Scientist: The target is a leucine-rich repeat domain-containing protein from Cyanophyceae: MTAQEVLELIQRAKDERAWELDLSNKNLTEIPPEIAQLTSLPRLDLGHNQIREIPEALAQLTSLQGLYLNNNQIRKIPGALAQLTSLRFLLLSNNPGDLRRNNIPARQSLCRRIRQAINGTLSKRKSPARNQQR

The starting binder is a nanobody: QVQLQESGGGLVQAGGSLRLSCAASGSTISDDIMGWYRQAPGKQRELLASINPNGITDYADSVKDRFTISRDNAKNTVYLQINSLKPEDTAVYYCNSRYIPEYGKPESYWGQGTQVTVSS

This is the structural model for those sequences.
Amino acid sequence: MTAQEVLELIQRAKDERAWELDLSNKNLTEIPPEIAQLTSLPRLDLGHNQIREIPEALAQLTSLQGLYLNNNQIRKIPGALAQLTSLRFLLLSNNPGDLRRNNIPARQSLCRRIRQAINGTLSKRKSPARNQQR
Amino acid sequence: QVQLQESGGGLVQAGGSLRLSCAASGSTISDDIMGWYRQAPGKQRELLASINPNGITDYADSVKDRFTISRDNAKNTVYLQINSLKPEDTAVYYCNSRYIPEYGKPESYWGQGTQVTVSS
């Protein structure tokens, strides 16, 4: 997918106040900086790309409830992601193994605390499984 | 499974104010994106205001600075303060709850609405 096509998807998601932006499997090597404009976006799928870095600007998406970064080339989780206090779902599987060694206590603690803050509500709320591809 | 009940509508003079309430039952709404919409006769339903679980709000330009959305998660309730009312604000006002699951479409629930009528 070209950079211009990605920018058009971002602009459309902003204009429509979309509940999700799906940029999975787009052969992305970086997270486009324009993504920071989606301050109201609840769910962002960047899985199955070749992303190497998570920009600190991603922390501007303070309405995010789901962030999927699985199956990328990410080596470092910026501390700014702790600002995503609404985050309920964080997928980081299948990224370089050193990621867990270099920052495992902080990243595990961040993920655990975010999941713990969400689990009390999730355990009382049913989520029908309509999407079989994830 | 979430049920929403709006209240607080009625007849009000132009320039007046009302406080609309949306009480939720069946499930908590603390993780939900809550919204207020309105629909006048012959028009499409329009989004007025939304509030995320973390308290971030968004407003339509037409009501910016006159309407204020808020939430009280302890009471499982959302409010819309509607000030400086004009006759063109006359409509049925609806509460909406949107829950974002881990996968799949959002779950969306609507109340039955409350009538607001603004006299000149």

Where do they meet?

Colleague: The binder's CDR loops lie across target strands bearing Arg43, Tyr68 and Phe89, and loops bearing Trp19, Pro42 and Arg88. They also reach the target's Arg125. Numbering runs sequentially along each chain, without an antibody scheme. Every structure and outcome here is computed, not measured.

Scientist: True or false: D31N, I33A, Y103G and Y109S together would cost the binder some binding.

Colleague: True, the predicted loss is large. In CDR1, Asp31 forms a salt bridge with target Arg88 and Ile33 rests against target Pro42, while the two CDR3 tyrosines only graze the target. Removing charge and nonpolar bulk may undo that support, but the variant has no reliable pose to inspect.

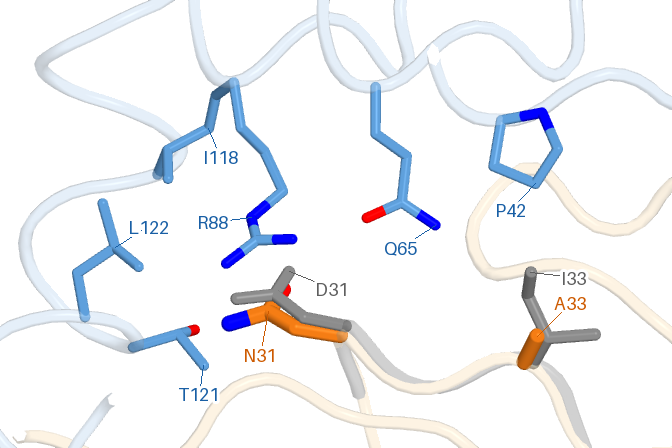
D31N and I33A overlaid on the earlier pose near target Pro42 and Arg88, with old side chains gray, new ones orange and target residues blue. Here and below, any dashes link polar atoms that lie close in one sampled model; the description keeps to bonds found in a majority of the models.

Scientist: Rank T28Q, D31S and G104W against the starting design: which binds more strongly?

Colleague: The starting design, by a wide predicted margin. Binder Thr28 and Gly104 make backbone hydrogen bonds to target Arg125 and Arg43, respectively. Tryptophan may not fit where glycine sits, and serine cannot keep Asp31's salt bridge. With no dependable pose, both explanations are guesses.

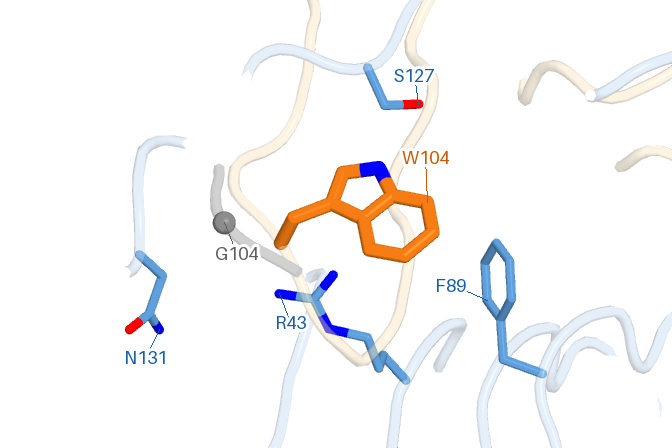
G104W overlaid on the earlier pose near target Arg43 and Phe89.

Scientist: Does the variant with S30G, Y59R and I100P bind less or more avidly?

Colleague: Far less avidly, the model predicts, and it finds no convincing pose. Binder Ser30 and Tyr59 have no stable contacts, but Ile100 in CDR3 nestles against target Pro42, Arg43 and Gln65 and hydrogen-bonds to Arg88 through its backbone. Proline constrains the backbone and lacks its amide hydrogen, so I suspect that substitution most.

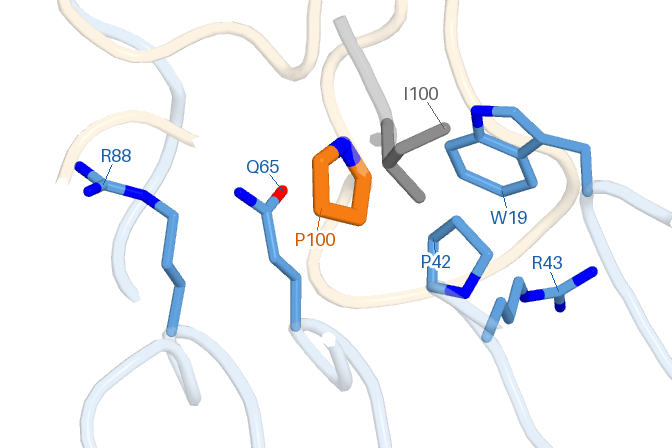
I100P with target Pro42, Arg43, Gln65 and Arg88.

Scientist: Would S27N, G104S and P106Y make the binder better?

Colleague: Probably not; it looks far worse, with no trustworthy placement. Originally, binder Ser27 touches target Arg125, Gly104 bonds to target Arg43, and Pro106 lies against target Trp19. Glycine permits unusual backbone angles and proline stiffens a loop, so replacing both could change the shape of CDR3.

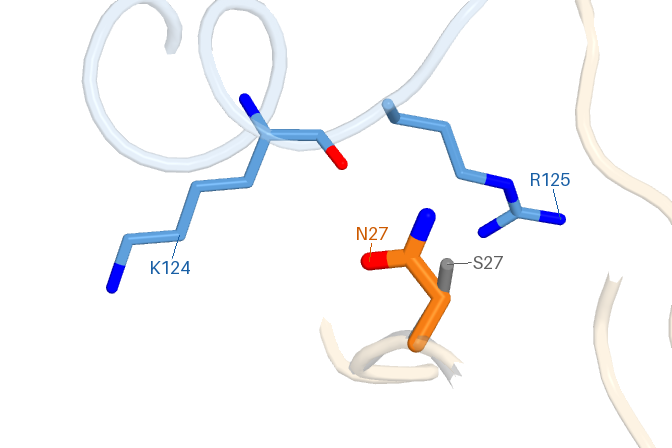
S27N overlaid on the earlier pose near target Lys124 and Arg125.

Scientist: True or false: N52H, R98K, E102M and K105P would weaken binding.

Colleague: False; predicted binding improves, making this the best design so far. In CDR2, His52 trades asparagine's hydrogen bond to target Ser63 for packing against Ser40 and Ser63. In CDR3, Pro105 settles against target Trp19, which lysine only brushed, while Lys98 makes no lasting contact. Met102 keeps the backbone bond to target Tyr68 and the contact with Phe89, but loses the bond to Arg43.

Elsewhere, binder Asp58 swaps its salt bridge with target Arg17 for a hydrogen bond to Ser40, and binder Glu107 loses its bridge to target Arg125. Nonpolar side chains beside aromatic rings plausibly explain the gain, though no substitution is isolated.

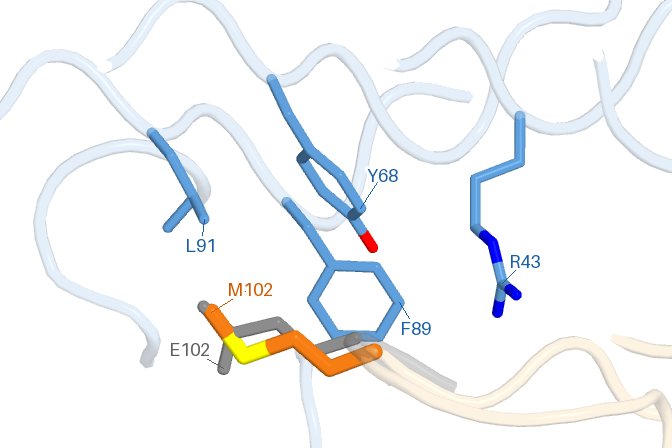
E102M with target Arg43, Tyr68, Phe89 and Leu91.

Scientist: Rank P53I, Y99L and P101R, added to that design, against it.

Colleague: The variant appears stronger and becomes the best design so far. Ile53 in CDR2 fits against target Gln65 and Ser86, where proline hardly reached, which may be the benefit. Leu99 still touches target Arg125 but gives up tyrosine's hydrogen bond and packing with Arg88; binder Asp31 also stops packing there. Arg101 retains proline's backbone bond to target Arg43.

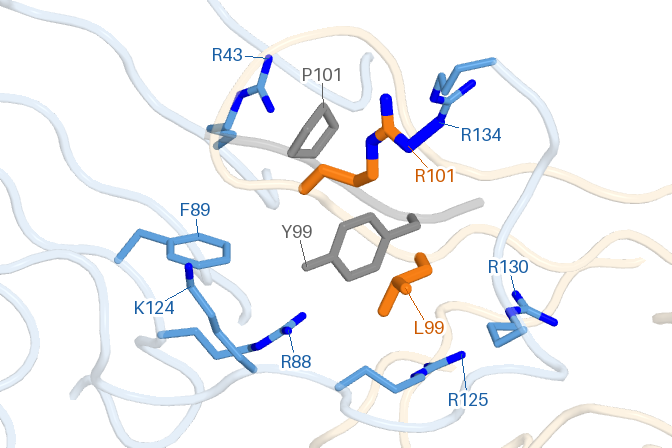
Y99L and P101R with target Arg43, Arg88, Phe89 and Arg125.

Scientist: Is binding less or more avid with S97A, I100P and E107I?

Colleague: Much less avid in the prediction, with no settled pose. Binder Ser97 and Glu107 contribute little direct contact, whereas Ile100 holds target Pro42, Gln65 and Arg88. Proline at 100 now accompanies a large loss with different partners, which strengthens my suspicion without proving it.

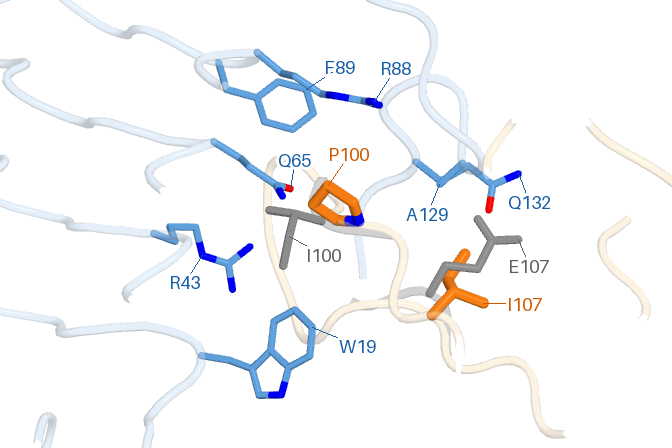
I100P and E107I with target Trp19, Arg43, Gln65 and Arg88.

Scientist: Would D32Y, S97R, L99I and R101I help?

Colleague: Probably not; it looks far worse and cannot be placed reliably. Tyrosine removes the charge pairing binder Asp32 with target Arg125 and Arg130. Binder Leu99 touches Arg125 too, and Arg101 bonds to target Arg43. Isoleucines branch close to the backbone and might strain CDR3, as might a bulky arginine at 97.

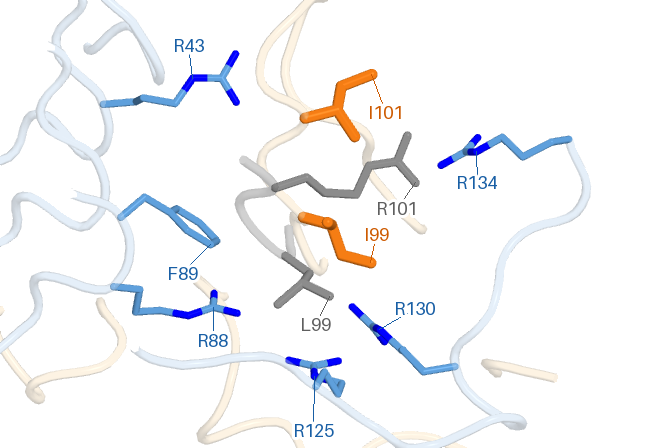
R101I and L99I overlaid on the earlier pose near target Arg43, Arg88 and Arg125.

Scientist: True or false: D32Y, R101P and M102E would cost some binding.

Colleague: True, predicted binding falls. Binder Tyr32 loses aspartate's salt bridges, while positions 101 and 102 return to their starting residues and keep their backbone bonds to target Arg43 and Tyr68. Glu102 gains a salt bridge to target Arg130 and still touches Phe89, but lacks methionine's contact with Leu91. That nonpolar patch may prefer a nonpolar partner.

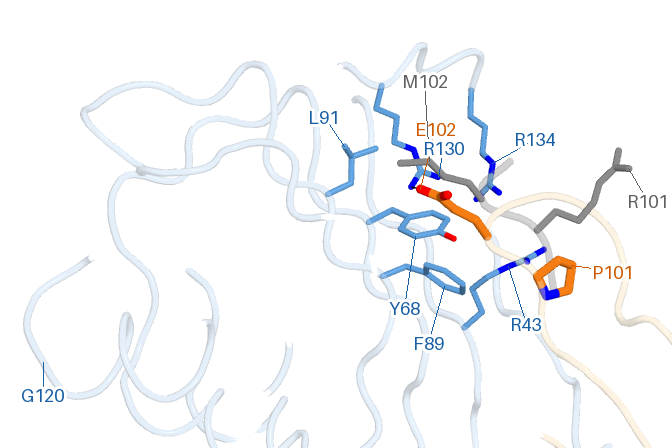
M102E and R101P with target Arg43, Tyr68, Phe89, Leu91 and Arg130.

Scientist: Which binds more strongly, the best design so far or its T28L, R101Y and Y103P variant?

Colleague: The best design so far, by a large computed margin. The pose moves. Tyr101 meets target Gln65, Arg88 and Phe89, and its backbone bonds to Tyr68 instead of Arg43. Pro103 leaves target Leu91 for Tyr68 and Phe89, and Leu28 stays peripheral. Binder Asp31 and Ile33 gain contacts, but Ile100 loses target Pro42 and Gln65, and His52 loses target Ser40. The new contacts apparently cannot replace the old fit.

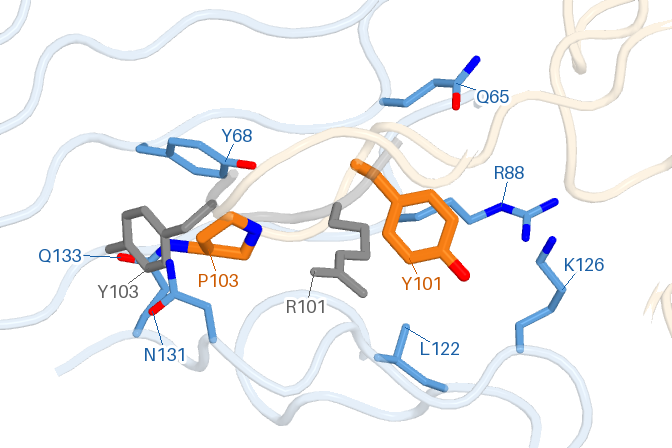
R101Y and Y103P near target Gln65, Tyr68 and Arg88, with the old binder overlaid on the new pose.

Scientist: Do I33F, N54D, I56V and R101M give less or more avid binding?

Colleague: Far less avid, by prediction, and no clear pose emerges. Phenylalanine may crowd target Pro42, where binder Ile33 fits. Binder Asn54 donates a hydrogen bond to the backbone of target Thr62, which aspartate's charged side chain cannot do. Binder Ile56 is marginal, and Arg101 bonds to target Arg43 through its backbone, which methionine could in principle preserve.

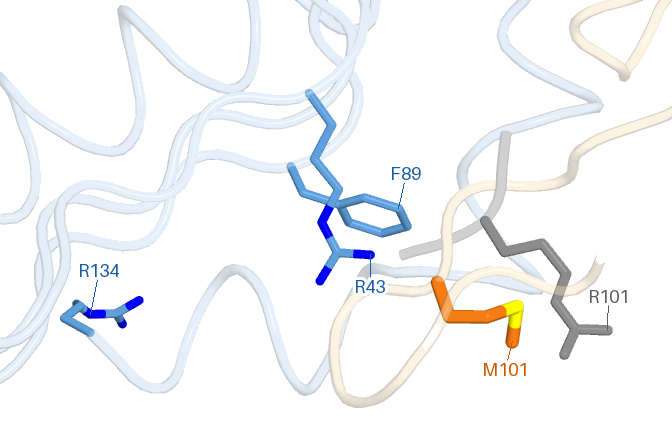
R101M with target Arg43, Phe89 and Arg134.

Scientist: Would D32V, L99F, I100W and R101L improve the binder?

Colleague: Probably not; it looks far worse. The binder shifts, with Trp100 spreading across target Trp19, Pro42, Arg43 and Gln65, yet the backbone bonds from positions 100 and 101 disappear. Val32 loses the salt bridges, Phe99 leaves target Arg125, and binder Ile53 leaves target Ser86. Binder Asp31 gains a backbone bond to target Arg88. Extra bulk may be displacing CDR3.

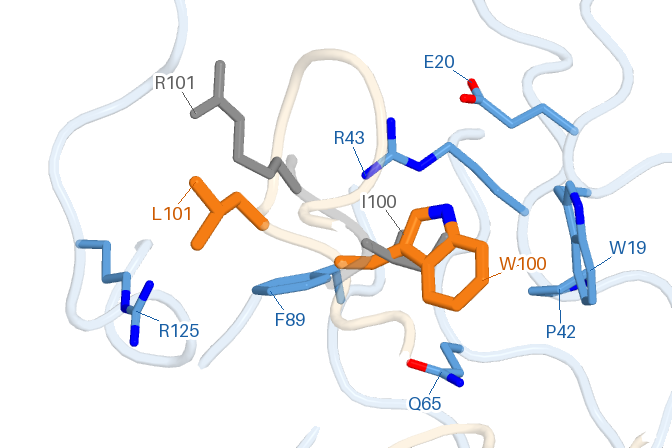
I100W and R101L with target Trp19, Pro42, Arg43 and Gln65.

Scientist: True or false: N54V, Y59E and E107A would reduce binding.

Colleague: True, the expected drop is steep, with no credible pose. Valine cannot reproduce binder Asn54's side-chain bond to target Thr62. Binder Tyr59 now bonds to target Arg17 through its backbone, and Glu107 only skims target Arg130. Both replacements of Asn54 remove a hydrogen-bond donor, a plausible common cause.

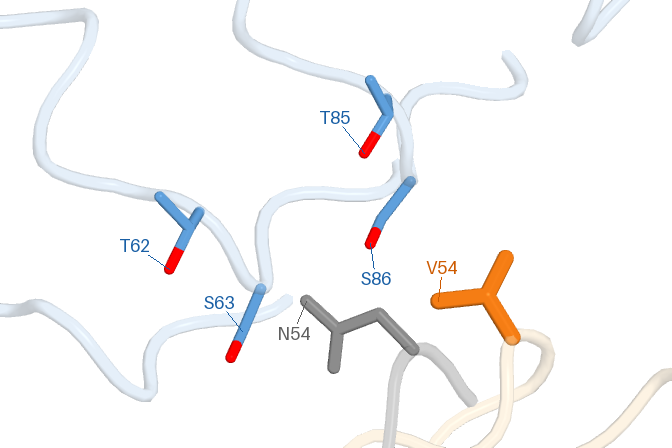
N54V with target Thr62, Ser63 and Ser86.

Scientist: How does a variant with D58R, R101F and Y109V rank?

Colleague: The best design so far is predicted to bind much more strongly; the variant's position is uncertain. Binder Asp58 lies near target Arg17, so arginine there could be repelled. Phenylalanine might disturb the backbone bond from binder Arg101 to target Arg43, while binder Tyr109 has little contact to lose.

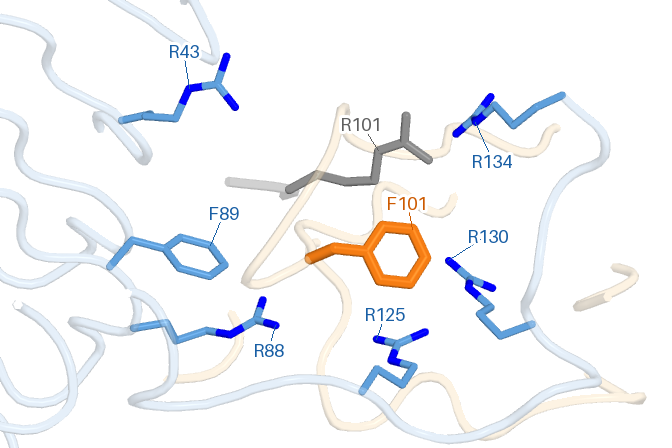
R101F overlaid on the earlier pose near target Arg43, Arg88 and Phe89.

Scientist: Less or more avid with Y59S, R101I, Y103A and E107V?

Colleague: Less avid, the prediction says, and the pose shifts. Ser59 and Ile101 preserve the backbone bonds to target Arg17 and Arg43. Ala103, however, loses tyrosine's contact with target Leu91, and Val107 has no stable partner. Uncovering that leucine may account for some of the loss.

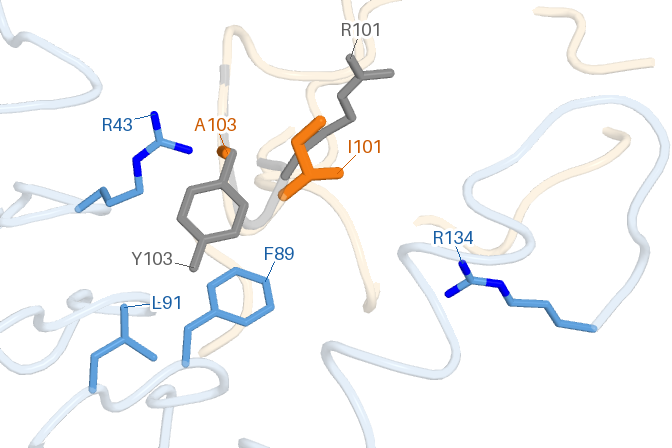
R101I and Y103A with target Arg43, Phe89 and Leu91.

Scientist: Would D32N, I56G and E107D make it better?

Colleague: Probably, yes; this step is predicted to bind better and becomes the best design so far. Asn32 gives up the salt bridges to target Arg125 and Arg130. Gly56 and Asp107 shed faint contacts, the former with target Thr62 and Ser63, the latter with Arg130. The contacts don't explain the gain, but those bridges seem dispensable, so losing them may not explain the earlier results at position 32.

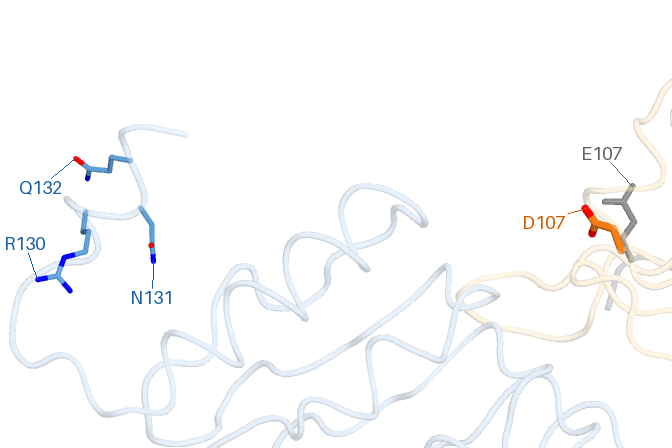
E107D with target Arg130, Asn131 and Gln132.

Scientist: True or false: adding D31S, I100L and P106Q would cost binding.

Colleague: True, modelled binding drops sharply and no pose is convincing. Binder Asp31 has no stable contact by now. Leucine branches differently from binder Ile100 and may fit target Pro42 and Gln65 poorly, while polar glutamine replaces the proline ring against target Trp19. Either could be responsible.

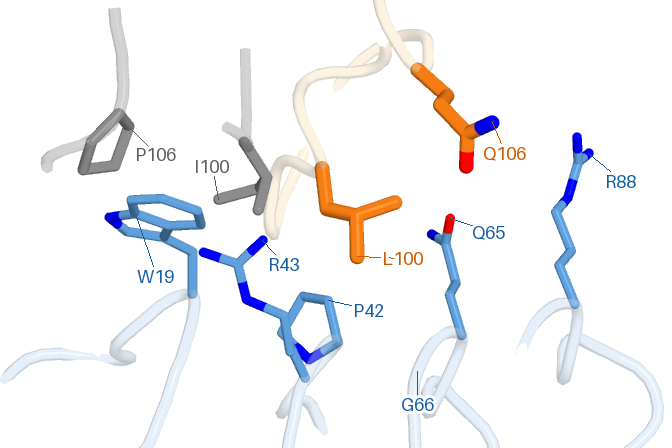
I100L and P106Q with target Trp19, Pro42, Gln65 and Arg88.

Scientist: Which design is best overall?

Colleague: The one carrying N52H, R98K, E102M and K105P, then P53I, Y99L and P101R, then D32N, I56G and E107D. It has a confidently modelled interface and is predicted to bind far better than the starting design: QVQLQESGGGLVQAGGSLRLSCAASGSTISDNIMGWYRQAPGKQRELLASIHINGGTDYADSVKDRFTISRDNAKNTVYLQINSLKPEDTAVYYCNSKLIRMYGPPDSYWGQGTQVTVSS

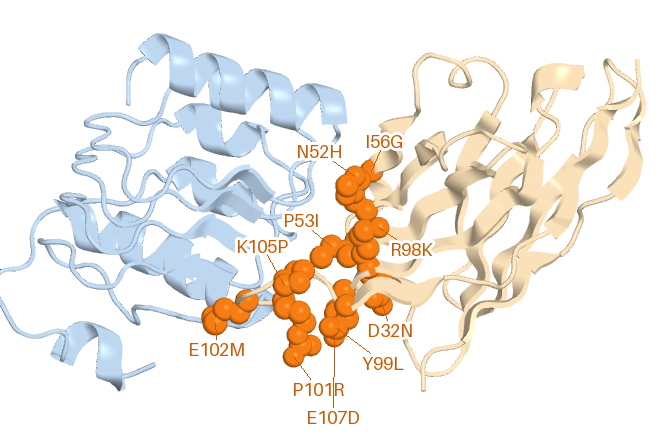
The whole final complex, with the target pale blue, the binder pale orange and side chains that differ from the start as orange spheres.

Scientist: So what does this target want from a binder?

Colleague: The predictions favor a CDR3 that combines backbone hydrogen bonds with nonpolar packing. Binder positions 100, 101, 102 and 104 bond to target Arg88, Arg43, Tyr68 and Arg43, respectively. Isoleucine at 100 covers target Pro42 and Gln65, methionine at 102 and tyrosine at 103 cover the Phe89 and Leu91 patch, and prolines at 105 and 106 meet Trp19. Arginine at 101 is favored too, though its contacts don't show why.

Around that core, they favor binder Ile33 on target Pro42, His52 against target Ser40 and Ser63, Ile53 against target Gln65 and Ser86, and a hydrogen-bond donor at 54 for target Thr62. Binder Asp58 bonds to target Ser40, while Tyr59's backbone and framework Leu47 engage target Arg17.

They disfavor variants that replace binder Ile100, Gly104 or Pro106, remove the donor at 54, or put nonpolar or aromatic residues in place of Arg101, although each came with other substitutions. Salt bridges to target Arg125 and Arg130 appear optional; the predictions favor a close fit over simply pairing charges.